The starting design was a 113-residue nanobody directed at Immunity protein 8 from Flavobacteriaceae, and how it sat on that target could not be modelled with confidence. All structures here, and all verdicts on whether binding rose or fell, came from computation rather than experiment.

The target: MEFIIDIKLNLKFTLENGFEISETKDFGMAQFCLLKYPILDLEIWKDRFDYNAIIAYNEEKYNVIHIANFLNDKEIKYSFFDFGFETREIDAKRFLTQLDQIIRVEFDKILEFLFIISPQKQNDFDRYCEETNAKLKGW

The starting nanobody: DVQLVESGGGLVQPGGSLRLSCAASESTYSGKTAAWYRQGPGEQRELVAVIFSSGAINYADSVKGRFTISRDNAKNMVYLLMSNLRPEDTAVYYCNRGLLNPWGQGTQVTVSS

This is the structural model for those sequences.
Amino acid sequence: MEFIIDIKLNLKFTLENGFEISETKDFGMAQFCLLKYPILDLEIWKDRFDYNAIIAYNEEKYNVIHIANFLNDKEIKYSFFDFGFETREIDAKRFLTQLDQIIRVEFDKILEFLFIISPQKQNDFDRYCEETNAKLKGW
Amino acid sequence: DVQLVESGGGLVQPGGSLRLSCAASESTYSGKTAAWYRQGPGEQRELVAVIFSSGAINYADSVKGRFTISRDNAKNMVYLLMSNLRPEDTAVYYCNRGLLNPWGQGTQVTVSS
């Protein structure tokens, strides 16, 4: 319940520009909000202190932070909110504010990548995600 | 702030053609990604065609081979040429520049005998 309020308050650009809340669920240990855009879904997850956003397109799922960073020369331009190896305070507002920024700044590039993705680029993206996750977890 | 104006809609018989136009008030949108969406009665808004800043183009399966998106960067115009129109193409058509800019009022296309 409270997470949906945070979504409405902190994803204002996203909600004003073609994404609509379609579903919310509370699984006890996790909270979920589904936003629909005409050609893809945006899944927003809260699991305790972990926050993730996932694009679902054409039966594939893509972590929004990974794809945004991948498309910015594989730089860590945007922070991850799902690795708890270091002590830091993470709140819904910081995650959602960044997500709204990613949609505002990066969505055109993300959509073009999804529409025009080749097997080579898909493999490069998958390897990037695996390597990045390993680095963040294996400190 | 950007003002987008869709025009060119109207009533047309099945098999007919229309050309929709999308004008933007500011040249800073020239060459940027542009898209056409539509929303039929009681339906969700759907993407019809997109032309990316790279020049790449994509169409919804339902309109492939019948609709053509194009742009004229010198005039800051984006077009949707709709051919062989069918009753199921009846909708309000919206243009969008930068994919996530605010939606306008659109232009009505009605395909009916």
């Amino acid at each position: 319940m409270e997470f949906i309020i945070d979504i409405k308050l902190n994803l204002k650009f996203t909600l004003e520009n073609g994404f609509e809340i379609s579903e919310t669920k509370d699984f006890g240990m996790a909270q979920f909000c589904l936003l629909k855009y005409p050609i893809l879904d945006l899944e927003i997850w809260k699991d305790r202190f972990d926050y993730n956003a996932i694009i679902a397109y054409n039966e594939e799922k893509y972590n929004v932070i990974h794809i945004a960073n991948f498309l910015n020369d594989k730089e860590i331009k945007y922070s991850f909110f799902d690795f708890g190896f270091e002590t830091r305070e993470i709140d819904a507002k910081r995650f959602l504010t960044q997500l709204d920024q990613i949609i505002r700044v990066e969505f055109d590039k993300i959509l073009e990548f999804l529409f025009i993705i080749s097997p080579q680029k898909q493999n490069d993206f998958d390897r990037y995600c695996e390597e990045t996750n390993a680095k963040l977890k294996g400190w | 702030d950007v003002q987008l104006v869709e025009s060119g809609g109207g009533l047309v018989q099945p098999g007919g053609s229309l050309r929709l136009s999308c004008a933007a008030s500011e040249s800073t949108y020239s060459g940027k990604t542009a898209a056409w969406y539509r929303q039929g009665p009681g339906e969700q808004r759907e993407l019809v065609a997109v032309i990316f800043s790279s020049g790449a183009i994509n169409y919804a399966d339902s309109v492939k081979g019948r609709f053509t998106i194009s742009r004229d960067n010198a005039k800051n115009m984006v077009y949707l040429l709709m051919s062989n129109l069918r009753p199921e193409d009846t909708a309000v058509y919206y243009c969008n520049r930068g994919l996530l800019n605010p939606w306008g009022q659109g232009t009505q296309v009605t395909v009916s005998s």

Residues are numbered sequentially along each chain, not by an antibody scheme. Each candidate was made from, and compared with, the best design so far, the parent sequence.

## Candidate 1: position 100

We begin in the binder's CDR3, with L to Y at position 100, where the leucine had no reliable contacts. The mutation was a predicted loss for binding. The nanobody still had no clear placement, so contacts could not explain the result.

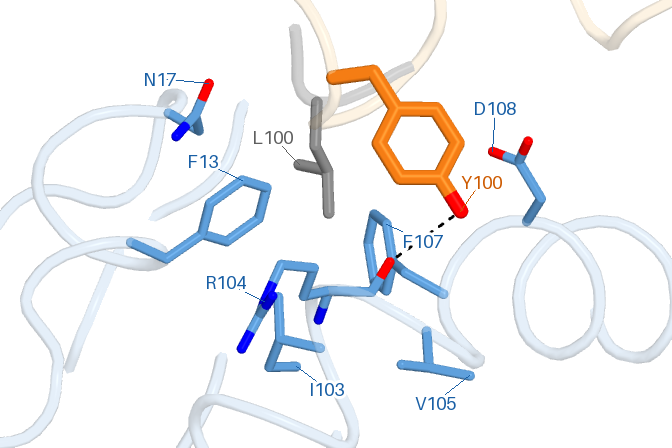
L to Y at position 100 near target F13, N17 and F107, with the old side chain gray, the new one orange and target residues blue. Throughout, dashed lines are the polar contacts of just the one model drawn; only those that persist from model to model count as bonds in the text.

## Candidate 2: positions 58 and 99

Next came N to H at position 58 in CDR2 and L to G at position 99 in CDR3, neither with known contacts. Predicted affinity was higher, and this became the parent sequence. A credible pose emerged, with H58 against target F115 and the G99 backbone hydrogen-bonded to target Y37. Histidine's ring plausibly suited its aromatic neighbor, though neither mutation could be credited alone.

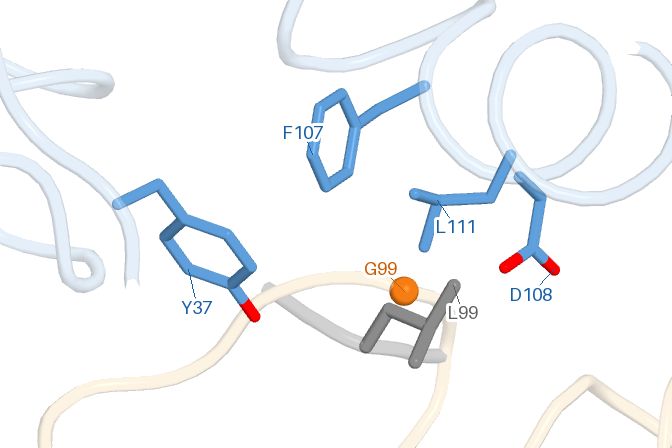
L to G at position 99, with target Y37, F107, D108 and L111.

## Candidate 3: positions 99 and 100

This candidate took G to K at position 99 and L to Q at position 100. The glycine had bonded to target Y37, and the leucine had rested on target F13, I103 and F107. Modelled binding was impaired. The pose became uncertain, perhaps because two polar side chains suited that greasy patch poorly.

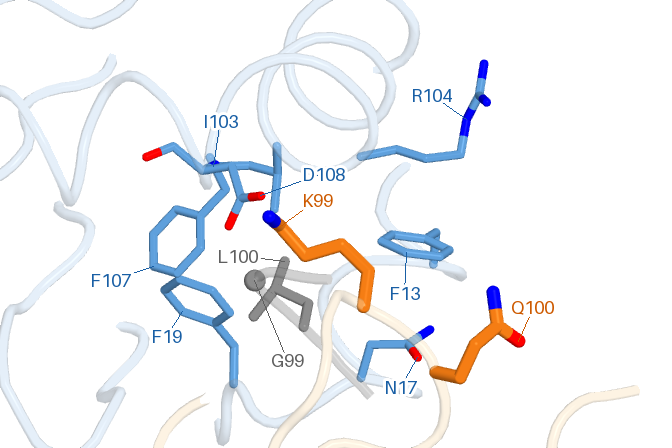
G to K at position 99 and L to Q at position 100, overlaid on the parent's pose near target F13, I103 and F107.

## Candidate 4: positions 33 and 52

Here we had T to S at position 33 in CDR1 and F to Y at position 52 in CDR2. The threonine had hydrogen-bonded to target D108, while the phenylalanine lay across target L111, E112, F115 and I116. The computed outcome was a steep decline. No dependable pose remained. The lost methyl or an added hydroxyl against a largely nonpolar helix face could have been responsible.

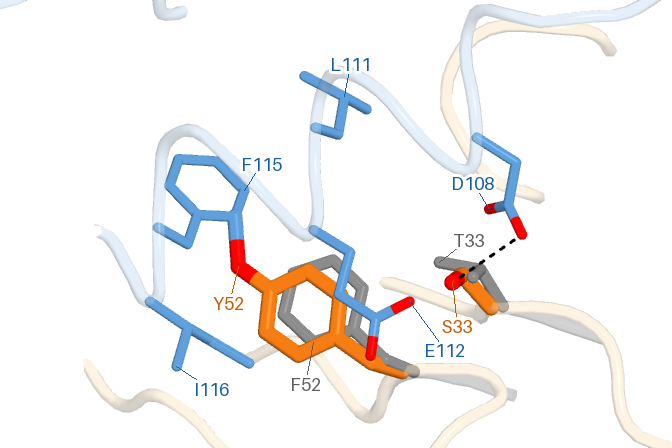
T to S at position 33 and F to Y at position 52, with target D108, L111, E112 and F115.

## Candidate 5: position 52

F to L at position 52 then changed that same helix-covering residue alone. The target's hold on the binder was expected to weaken greatly. The placement again became unclear, suggesting that hydrophobicity was not enough and the broad, flat ring mattered.

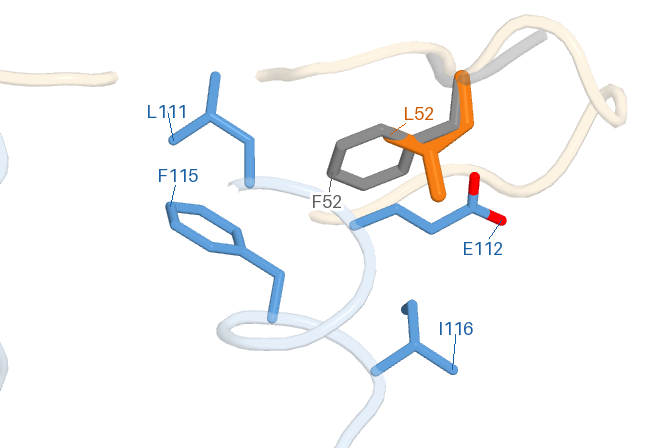
F to L at position 52, overlaid on the parent's pose beside target L111, E112, F115 and I116.

## Candidate 6: positions 56 and 99

A to T at position 56 in CDR2 came with G to L at position 99, restoring the original leucine. The alanine had touched target I116, and the glycine backbone had bonded to target Y37. The pair was a predicted gain and was carried forward.

T56 hydrogen-bonded to target E112. L99 kept the backbone bond and added contacts with target F107, D108 and L111, although binder R45 left target P38. Either the new hydroxyl or the added nonpolar bulk may have helped.

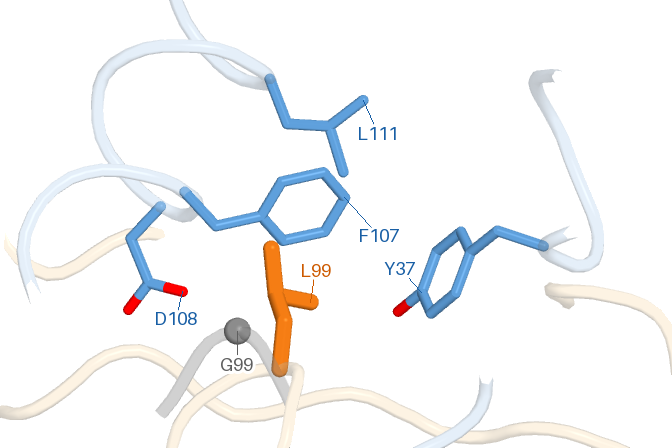
G to L at position 99, with target Y37, F107, D108 and L111.

## Candidate 7: position 98

In CDR3 we then had G to L at position 98, where the glycine had only grazed target D108. Predicted affinity was far higher, making this the new parent sequence.

The pose shifted. L98 settled against target D108 and L111 and took over the backbone bond to target Y37 from L99, which now reached target F13. Binder R97 and the L100 backbone both gained hydrogen bonds to target N17. The bond between binder Y37 and target Y37 was lost, as was binder V50's contact with target F115. Leucine probably filled space that glycine had left empty and reseated the loop.

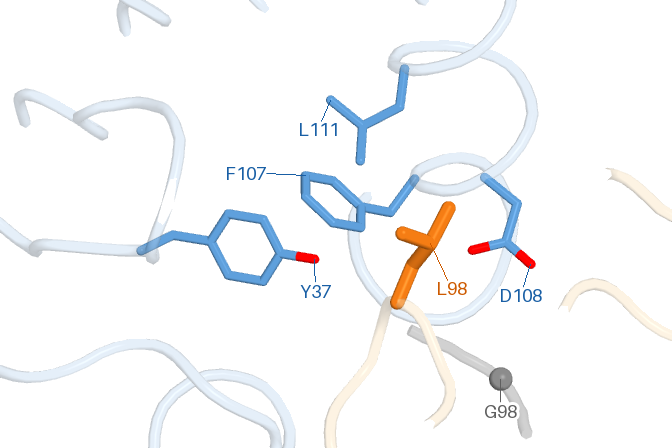
G to L at position 98, with the old binder overlaid on the new pose near target Y37, D108 and L111.

## Candidate 8: positions 52 and 54

F to Y at position 52 was paired with S to Q at position 54, both in CDR2. The phenylalanine had covered target L111, E112 and F115, and the serine had hydrogen-bonded to E112. Modelled binding was severely impaired. The pose could no longer be trusted. Tyrosine had now accompanied two such results, but the longer glutamine might also have fitted badly.

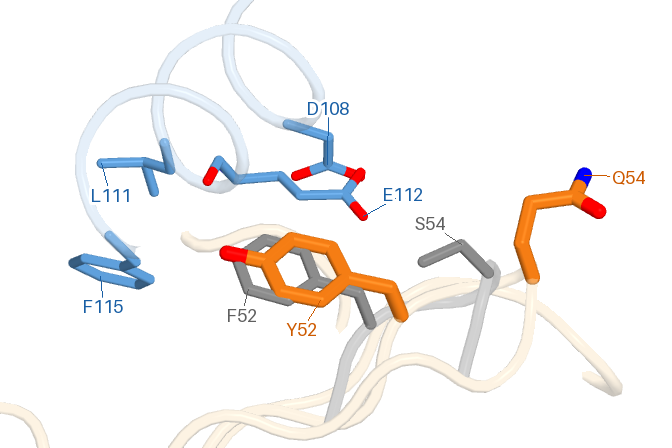
F to Y at position 52 and S to Q at position 54, with target L111, E112 and F115.

## Candidate 9: positions 58 and 100

Next were H to V at position 58 and L to N at position 100. The histidine had leaned on target F115; the leucine had touched target G18, Y37 and P38 and made a backbone bond with N17. The computed outcome was a large decline. V58 still met F115, but N100 merely touched N17, and binder R97 lost its bond there. A loosened CDR3 was one plausible cause.

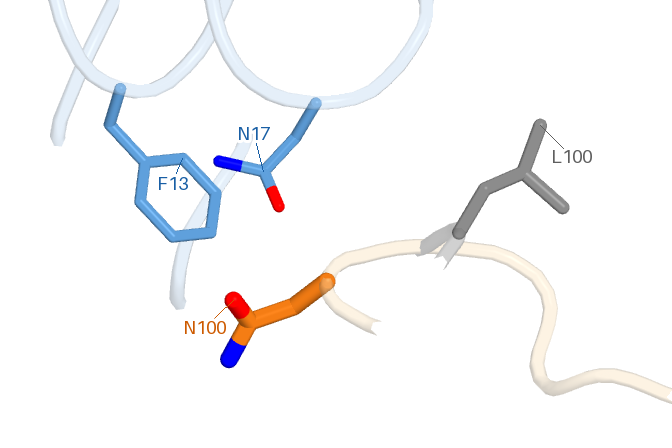
L to N at position 100, with the old binder overlaid on the new pose near target F13 and N17.

## Candidate 10: positions 54 and 99

S to R at position 54 came with L to I at position 99. The serine had bonded to target E112, and the leucine had nestled against target F13 and F107. Binding was expected to weaken sharply. R54 formed a salt bridge with E112, and I99 kept both aromatic contacts and added target N17. But binder R97 lost its bond to N17, so the attractive charge pair may have come at a cost elsewhere.

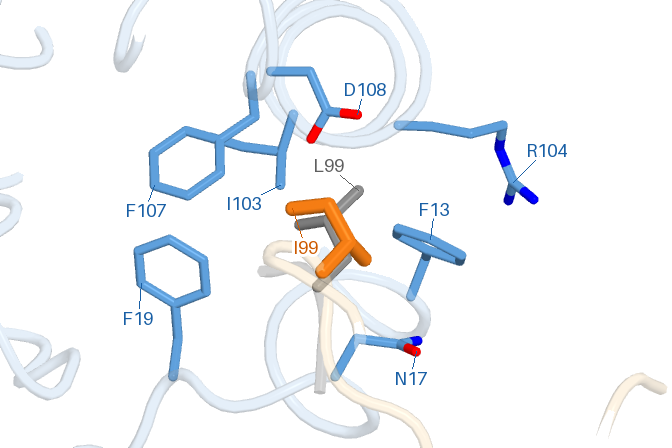
L to I at position 99, with target F13, N17 and F107.

## Candidate 11: positions 52 and 99

F to L at position 52 was combined with L to S at position 99. The old residues had covered target L111, E112 and F115, and target F13 and F107, respectively. This was a major predicted loss. No convincing placement survived, probably because nonpolar surface had been trimmed in both loops.

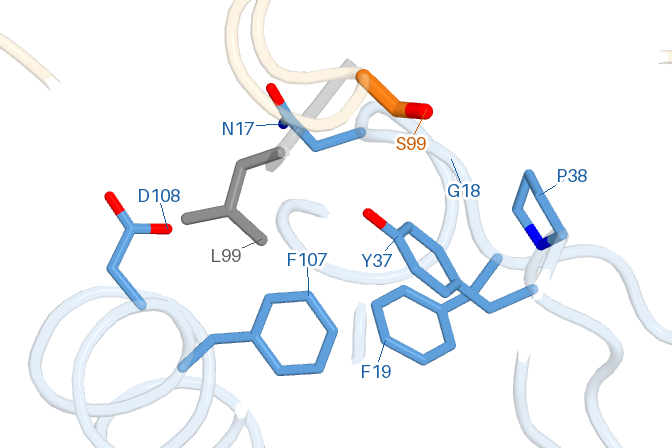
L to S at position 99, overlaid on the parent's pose near target N17, Y37 and F107.

## Candidate 12: position 54

S to R at position 54 was now made alone, replacing the serine bonded to target E112. Predicted affinity was far lower. This time arginine only brushed E112, while binder L99 touched target N17 and R97 again lost its bond there. With or without a salt bridge, arginine seemed too long for this site.

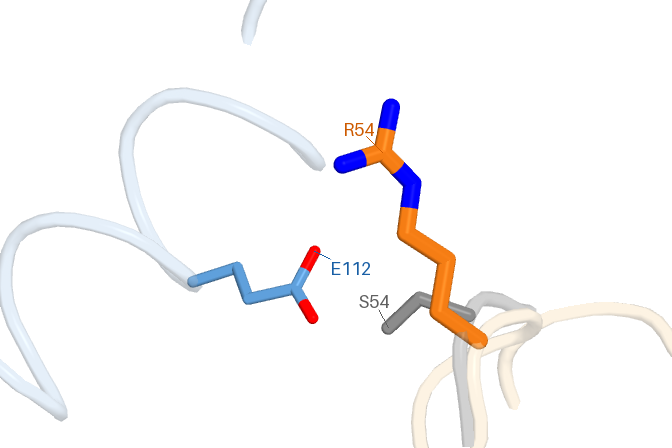
S to R at position 54, with target E112.

## Candidate 13: positions 56 and 99

Then came T to R at position 56 and L to F at position 99. The threonine had bonded to target E112, and the leucine had contacted target F13 and F107. Modelled binding was heavily impaired. The pose became unreliable; either larger side chain might have crowded the interface.

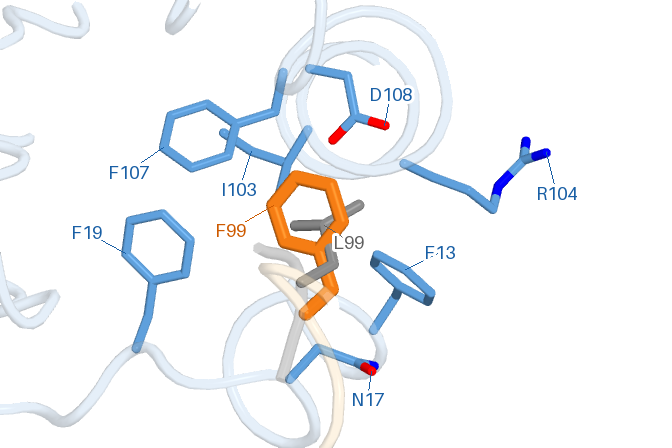
L to F at position 99, with target F13, N17 and F107.

## Candidate 14: positions 98 and 100

L to F at position 98 accompanied L to D at position 100. L98 had met target Y37, D108 and L111, and L100 had met target N17, G18, Y37 and P38. The computed outcome was a steep decline.

F98 kept the Y37 bond and L111 but traded D108 for F107. D100 retained a backbone bond to N17 but swapped its other contacts for F13. Binder Y37 and V50 regained their earlier contacts and L99 touched N17, yet R97 lost its bond. A ring or a charge may have displaced the loop.

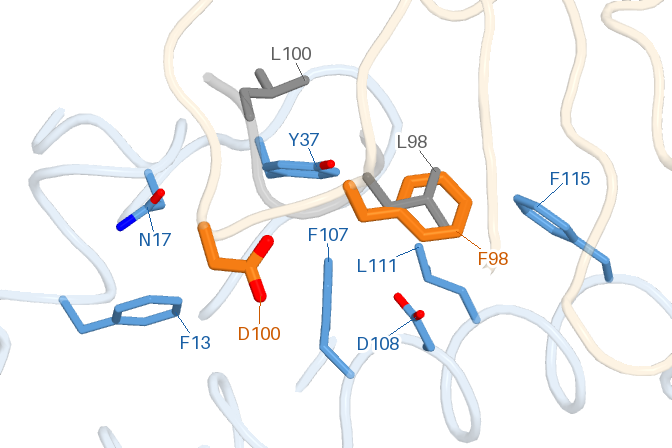
L to F at position 98 and L to D at position 100, with target F13, N17, Y37, F107 and L111.

## Candidate 15: position 98

L to V at position 98 shortened the residue that touched target D108 and L111 and bonded to target Y37. Binding was expected to weaken. Valine kept the backbone bond and L111, and the bond between the two chains' Y37 residues returned, but the D108 contact disappeared. Valine probably lacked leucine's reach.

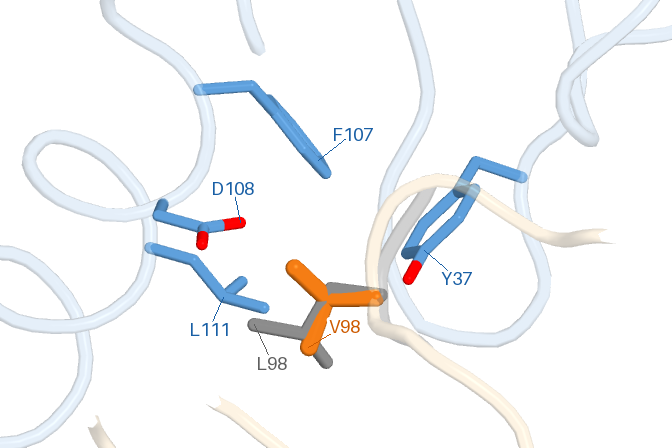
L to V at position 98, with target Y37, D108 and L111.

## What the target favored

The best design was candidate 7, carrying T56, H58 and L98. Its predicted binding was far better than the start's, and its interface was modelled with moderate confidence.

Its sequence: DVQLVESGGGLVQPGGSLRLSCAASESTYSGKTAAWYRQGPGEQRELVAVIFSSGTIHYADSVKGRFTISRDNAKNMVYLLMSNLRPEDTAVYYCNRLLLNPWGQGTQVTVSS

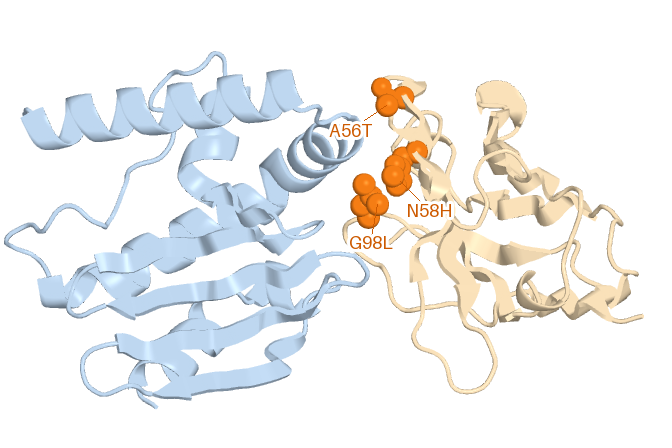
The whole final complex, with the target pale blue, the binder pale orange and side chains differing from the start as orange spheres.

In CDR2, the predictions favored phenylalanine at 52 over target L111 and F115, small hydroxyl side chains at 54 and 56 bonding to target E112, and histidine at 58 beside target F115. In CDR3, they favored three leucines: 98 against target D108 and L111, 99 against F13 and F107, and 100 against G18, Y37 and P38. Backbone bonds to target Y37 and N17 held that loop, along with binder R97's bond to N17. From the framework, binder Y37 met target P38, and L47 met target I39 and F115.

The predictions argued against leucine at 52, arginine at 54 despite the nearby acid, and anything shorter than leucine among the residues tried at 98. Tyrosine at 52, arginine at 56, and polar or aromatic replacements for the CDR3 leucines also fared poorly, though mostly in pairs that left the cause uncertain.